# Antibody substitutions at the surface of a bacterial iron-binding protein

A lysine on a short helix was the most distinctive residue of this site on the target, a bacterial iron-binding protein: both chains of the starting antibody Fv converged on it. All structures and outcomes here were computed, with no affinity measurements behind them.

Target sequence: MATKLTVLSNGSLRVEGTDFELVDAQGNTYGLGGRERISICRCGLSANKPYCDGSHKGHFEHDATAFDLPAPGTAPAKPTPPPATPDQPLG

Starting Fv: VH: EVQLVESGGGLVQPKGSLKLSCAASGFTFSSAFMNWVRQAPGKGLEWVARIFYKANNYATYYADSVKDRFTISRDDSQSMLYLQMNNLKTEDTAMYYCVRIEPLSGDDLGNLLLDYWGQGTLVTVSA VL: DIQMTQSTSSLSASLGDRVTISCRASQDVFKELNWYQQKPDGTVKVLIYYADKLQSGVPSRFSGSGSGTDYSLTISNLEQEDIATYFCQQSYGGPDTFGGGTKLEIK

A model of the two together, with the target as the first chain:
């Protein structure tokens, strides 16, 4: 299964697949305990870094709408901001 | 054997206060996120509040319907969860469940599963 | 908040039947969707987590499926002990929210 990386709004980086490895800066492999899915912290609040422990929920905001990087070496253009979040019903 | 035992429910008048307790045993309480979930008579389930653990400074999160009126807290040394309920309203009438999340033990890190529920304590708010 | 809808509030079936309970989210919940059983005495247990994973100790006649906004719980070979109300719940975003419940009765 090809590895899929999903950046979740307000949440983690989800990594799903059977053909990836996670390594530290010295090249040592993290043992994944047989998992084919892990979640990587993006919020900085996890007590189990680099993994998500769910601490982001209610405490981290990010609109993770995808955007394209320009080709390397081209004149930079400021990326168009992501679309505004749709209005929510008054609750 | 995991146990969550709620107490402190009862009859209270509107604008009154009540403090619920939950005694936990059979697991490492300090490693769990703890929650209150309620069910009004004849109605569905509503999540009320969560308290995280020491490593994230016991951060809290509340449903909008109870924010600024309810305070969730925990005492890890005694394995106790609490819910201080102030300025109670008739719509707060419900069975209140103490509910555990084990954030580091599942195969789905980051998916906060409400994995063990107590039997509940009844709160009745009526004039 | 993410709204969870269980369009069927009650369901009647016979012993041995196969039933399917539906749950719809108001937005994608990325399979962070759980199913709970509430017995008539008020006891609540988790059955299914992450849309399709069976909780330890739950009979294999329970199964979950779905992705995106549409999820379902299937109970095969209904038994008398399956008389209960079934709730879906999302844990993906905002406050946790539950569906309104589906009460299952055995006729």

Numbering is sequential along each chain, and residues without a heavy-chain or light-chain label belong to the target. The lysine, K57, formed a salt bridge with light-chain E32 and hydrogen bonds to the backbones of heavy-chain G110 and light-chain S91. Each variant was made from and compared with the reference, the best design so far, initially the starting Fv.

1. Heavy-chain F33E replaced a CDR-H1 ring that rested against D53. The variant came out behind in the prediction. The glutamate lay close to D53, so charge repulsion probably compounded the loss of packing.

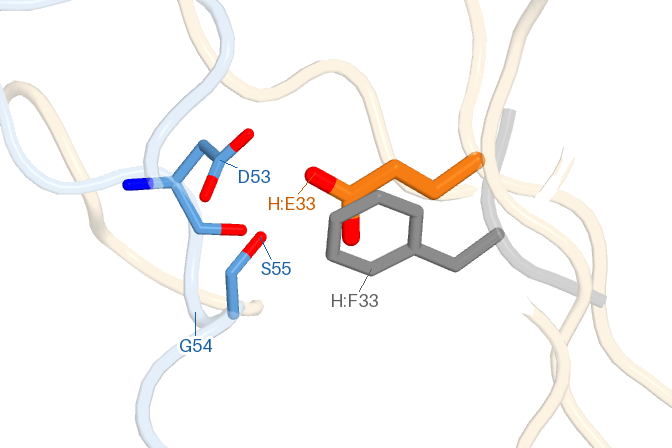
Heavy-chain F33E near D53, G54 and S55, with the old side chain gray, the new one orange and target residues blue. Only one of the repeated predictions is pictured each time, with dashes for its possible hydrogen bonds; some don't hold up in repeat predictions, and the text doesn't count them.

2. Heavy-chain F52Y added a hydroxyl to a CDR-H2 ring touching S55 and H59. Predicted affinity was essentially unchanged, and the reference stood. The tyrosine kept those contacts and hydrogen-bonded to the K57 backbone, perhaps only repaying the cost of stripping water from its hydroxyl.

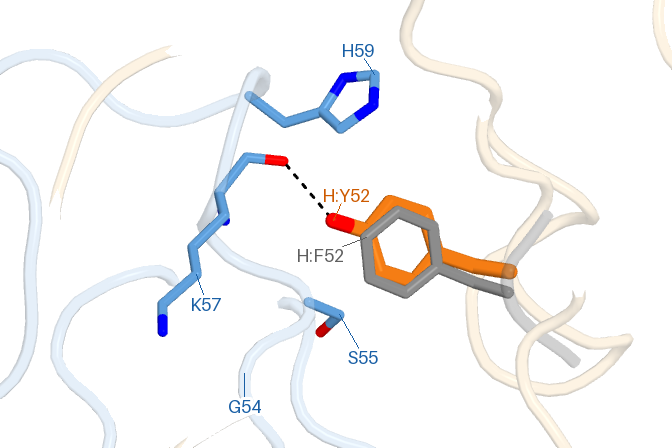
Heavy-chain F52Y with S55, K57 and H59.

3. Light-chain F30L changed a CDR-L1 residue that lay against L8 and hydrogen-bonded to R14 through its backbone. The substitution was predicted to destabilize the complex. Leucine preserved both interactions, leaving the decline unexplained by the contacts.

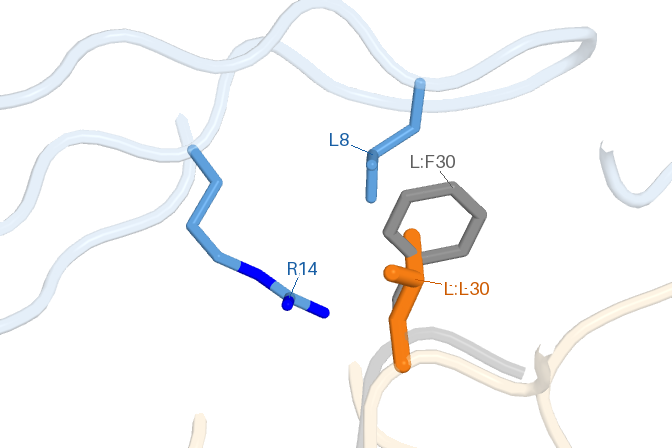
Light-chain F30L with L8 and R14.

4. Heavy-chain A55S, heavy-chain E102R and light-chain G94R came together. The alanine had touched A47, while the other two had no consistent target partner. Predicted affinity increased, and this variant became the reference. Light-chain R94, in CDR-L3, lay along K57, G58 and H59 and hydrogen-bonded to the backbones of G58 and F60. Heavy-chain S55 kept the A47 contact and added a hydrogen bond to the L45 backbone, while heavy-chain R102 found no steady partner. The new bonds to the target's backbone plausibly helped, but no single substitution could be credited.

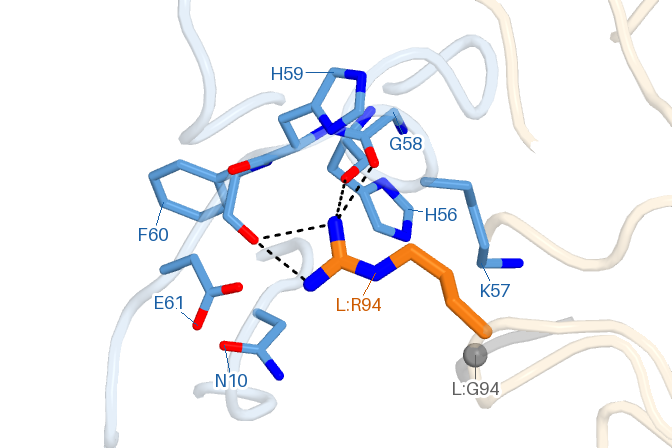
Light-chain G94R with N10 and the stretch from H56 to E61.

5. Heavy-chain F33Y extended the ring that now touched both D53 and G54. The variant was expected to be a much weaker binder. It could not be placed reliably on the target, so crowding or burial of the hydroxyl remained a conjecture.

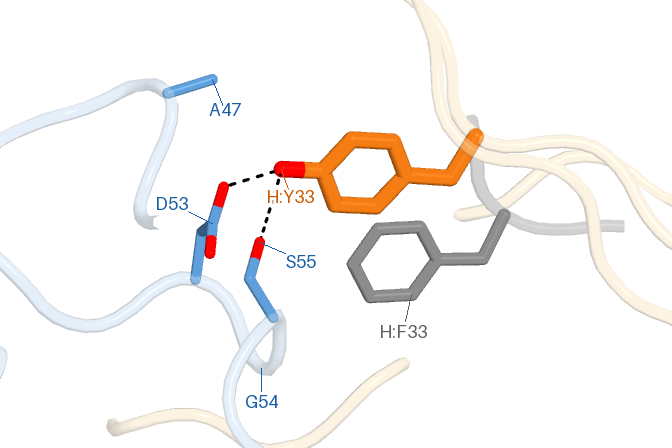
Heavy-chain F33Y with A47, D53, G54 and S55.

6. Heavy-chain S105E altered a residue grazing R35, light-chain E32D shortened the acid bridging R14 and K57, and light-chain R94T removed the arginine spanning K57 to F60. Predicted affinity decreased sharply, and no dependable binding orientation emerged. Disturbing two partners of K57 at once was a plausible cause, though the three effects could not be separated.

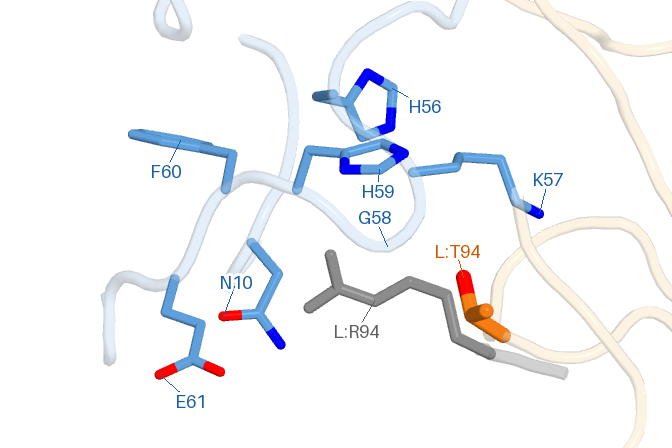
Light-chain R94T with K57, G58, H59 and F60.

7. Heavy-chain Y53K replaced a CDR-H2 tyrosine that leaned on A47 and hydrogen-bonded to D53. The prediction put this variant behind. Lysine formed a salt bridge with D53 but gave up A47, and heavy-chain S55 lost its hold on L45 and A47. The charge pair apparently could not compensate for the lost packing.

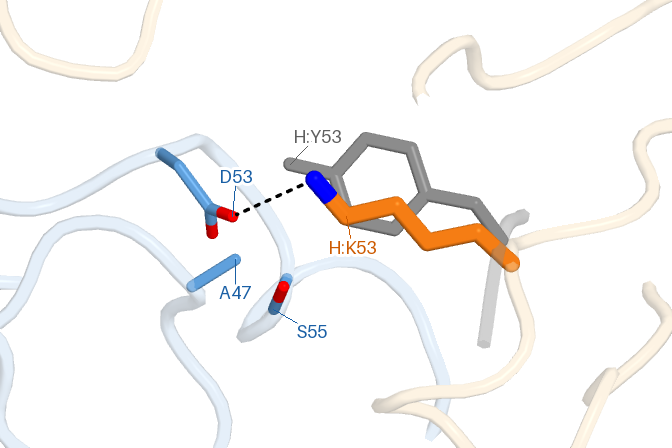
Heavy-chain Y53K with A47, D53 and S55.

8. Heavy-chain F52E put an acid in place of the ring now covering S55, K57 and G58. This was predicted to destabilize the complex severely, and the model gave no trustworthy contacts. Since tyrosine had been tolerated, the position probably needed a broad aromatic face.

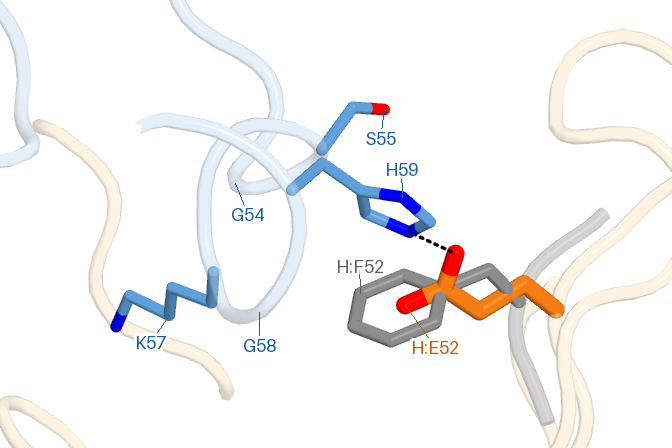
Heavy-chain F52E with S55, K57, G58 and H59.

9. Heavy-chain Y53N, heavy-chain A59Y and light-chain F30Y changed, respectively, the partner of A47 and D53, an alanine brushing H59, and the partner of L8 and R14. The combination came out far behind in the prediction. The asparagine made no lasting contact, heavy-chain Y59 pressed against H59, and light-chain Y30 kept the old interactions. Heavy-chain S55 again lost L45 and A47, suggesting trouble in CDR-H2 without isolating its cause.

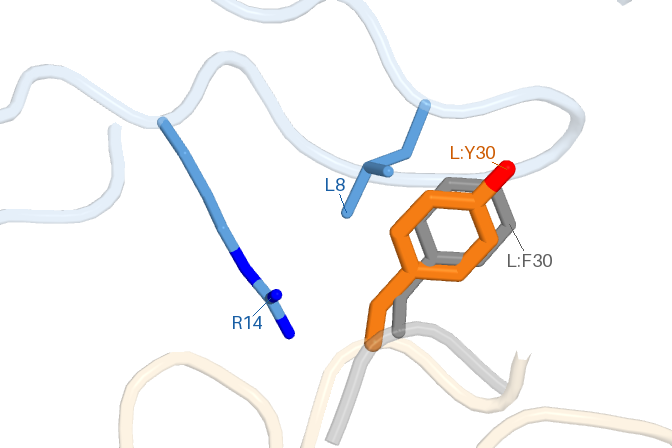
Light-chain F30Y with L8 and R14.

10. Heavy-chain F33L exchanged the ring over D53 and G54 for a branched aliphatic side chain. A large decrease in predicted affinity followed, with the binding geometry left uncertain. Taken with the glutamate and tyrosine results, this suggested a need for phenylalanine's particular flat, nonpolar shape.

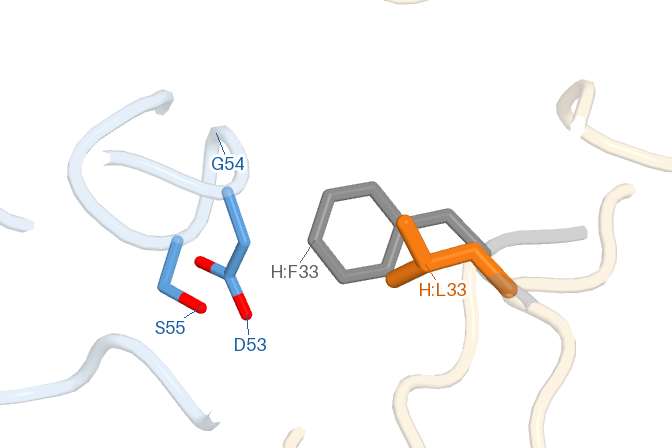
Heavy-chain F33L with D53, G54 and S55.

11. Light-chain E32D, Y92L and R94G altered the bridge to R14 and K57, a tyrosine skimming L8, S9 and K57, and the arginine along K57 to F60. The result was expected to be a far weaker binder. The antibody shifted on the target: the aspartate reached only R14, the leucine settled against L8, and the glycine merely brushed Q88 to L90 in the target's tail. A loosened grip around K57 was the likely reason, though no one substitution could be blamed.

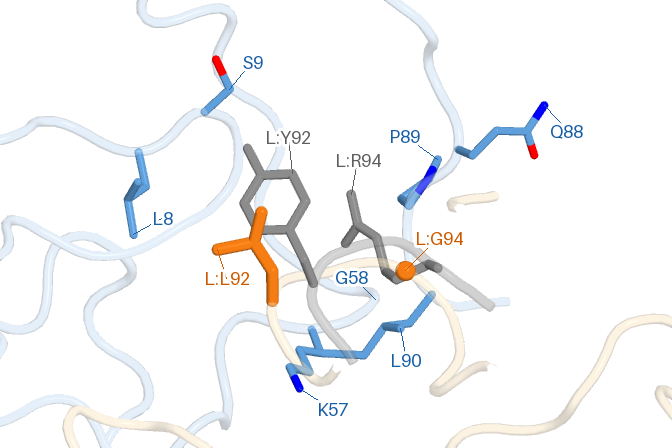
Light-chain R94G and Y92L with L8, S9, K57, G58 and Q88 to L90.

12. Heavy-chain L104R replaced a CDR-H3 leucine touching D53, while light-chain F30E and Y92S removed one ring lying against L8 and another grazing it. Together they were predicted to destabilize the complex greatly. No reliable arrangement was found, possibly because so much nonpolar surface disappeared at once.

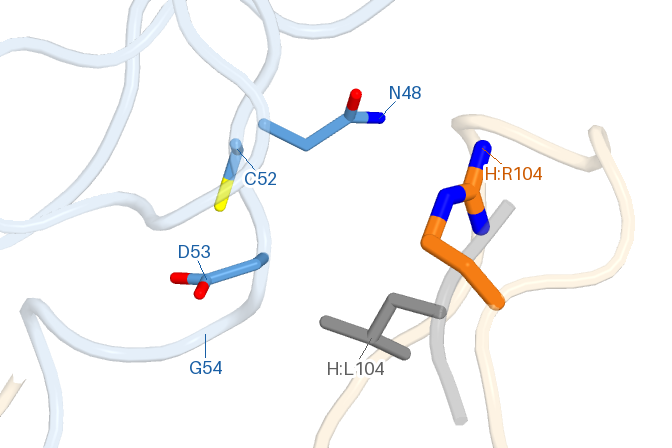
Heavy-chain L104R, overlaid on the reference pose, with N48, C52, D53 and G54.

13. Heavy-chain L109F enlarged a CDR-H3 residue that nestled against R37, I38 and S39, its backbone hydrogen-bonded to R14. Predicted affinity decreased. Phenylalanine kept that bond and spread onto R14 and E16 but left S39, suggesting that leucine fitted these strands better.

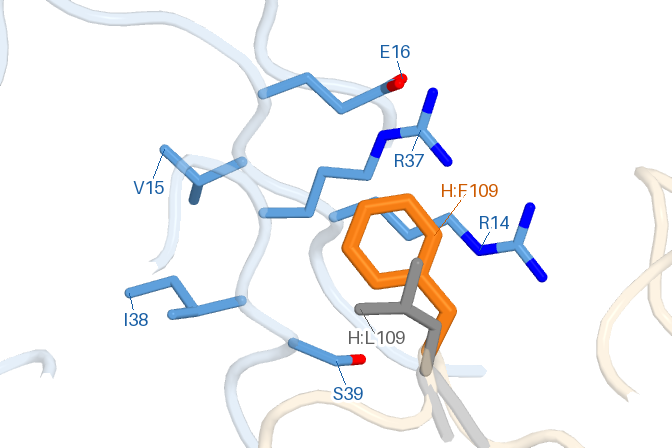
Heavy-chain L109F with R14, E16, R37, I38 and S39.

14. Heavy-chain A59L added bulk where alanine had only just reached H59. The variant fell far behind in the prediction. Leucine made fuller contact with H59, but heavy-chain F52 lost K57 and G58, and heavy-chain S55 lost its bond to L45. Bulk here probably unseated CDR-H2, as the earlier tyrosine may also have done.

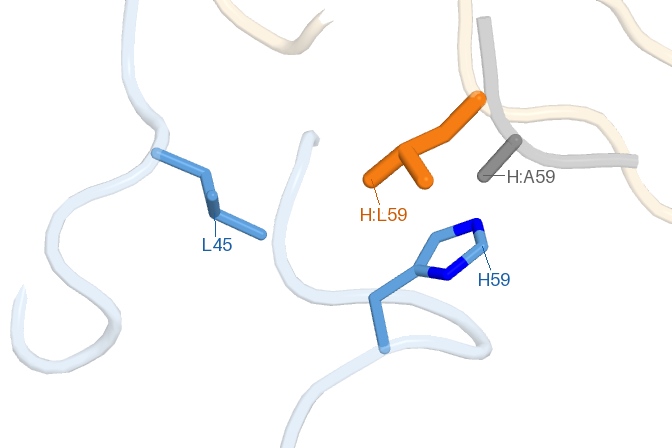
Heavy-chain A59L with L45 and H59.

15. Heavy-chain L104F placed a ring where leucine touched D53. It was predicted to stabilize the complex and was carried into the new reference. Phenylalanine spanned N48, Y51 and D53, and this wider coverage apparently outweighed losses elsewhere, including the bond from heavy-chain L109 to R14.

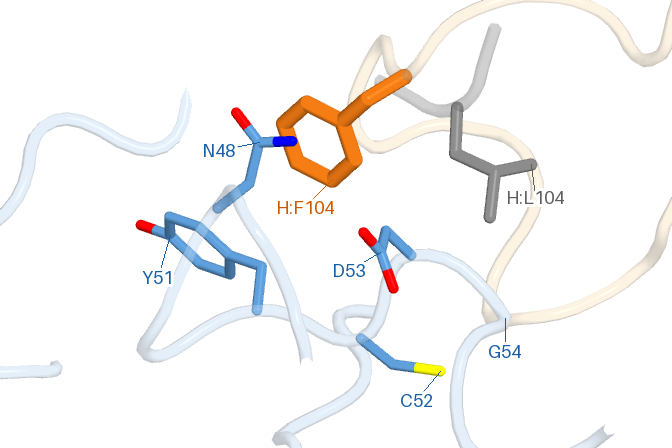
Heavy-chain L104F with N48, Y51 and D53.

16. Heavy-chain F104N swapped that ring across N48, Y51 and D53 for a small amide. The variant was expected to be a weaker binder, so phenylalanine stayed. Asparagine kept D53 and hydrogen-bonded to the C52 backbone, which seemingly did not make up for losing N48 and Y51.

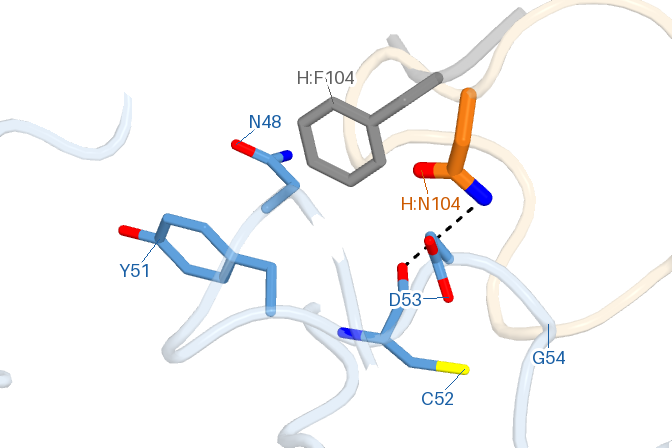
Heavy-chain F104N with N48, Y51, C52 and D53.

The best design overall was variant 15, carrying heavy-chain A55S, E102R and L104F with light-chain G94R. It came out far ahead of the start in the prediction, although its interface was modelled with only moderate confidence.

Final Fv: VH: EVQLVESGGGLVQPKGSLKLSCAASGFTFSSAFMNWVRQAPGKGLEWVARIFYKSNNYATYYADSVKDRFTISRDDSQSMLYLQMNNLKTEDTAMYYCVRIRPFSGDDLGNLLLDYWGQGTLVTVSA VL: DIQMTQSTSSLSASLGDRVTISCRASQDVFKELNWYQQKPDGTVKVLIYYADKLQSGVPSRFSGSGSGTDYSLTISNLEQEDIATYFCQQSYGRPDTFGGGTKLEIK

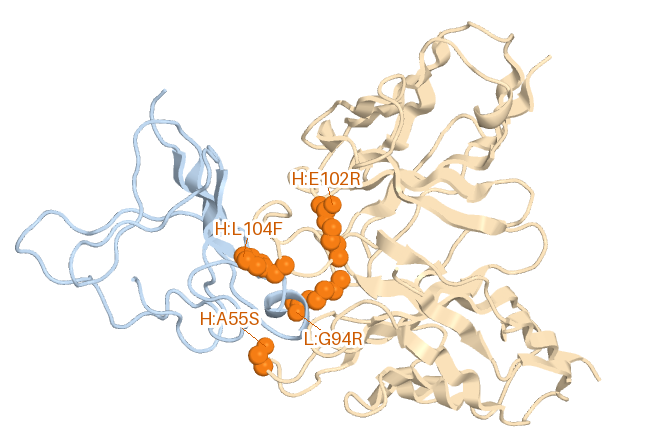
The final complex, with the target pale blue, the antibody pale orange and side chains that differ from the start as orange spheres.

Against this target, the predictions favored aromatic coverage of the stretch from A47 to G58: phenylalanine at heavy-chain 33 and 104, phenylalanine or tyrosine at heavy-chain 52, and tyrosine at heavy-chain 53. On the strands, they preferred leucine at heavy-chain 109 and phenylalanine at light-chain 30. They also favored the long, charged light-chain E32 and R94 around K57, and heavy-chain S55 beside the L45 backbone, though those positions changed only in combinations. They argued against acids at heavy-chain 33 or 52, bulk at heavy-chain 59, and trading a well-seated ring for a salt bridge or hydrogen bond.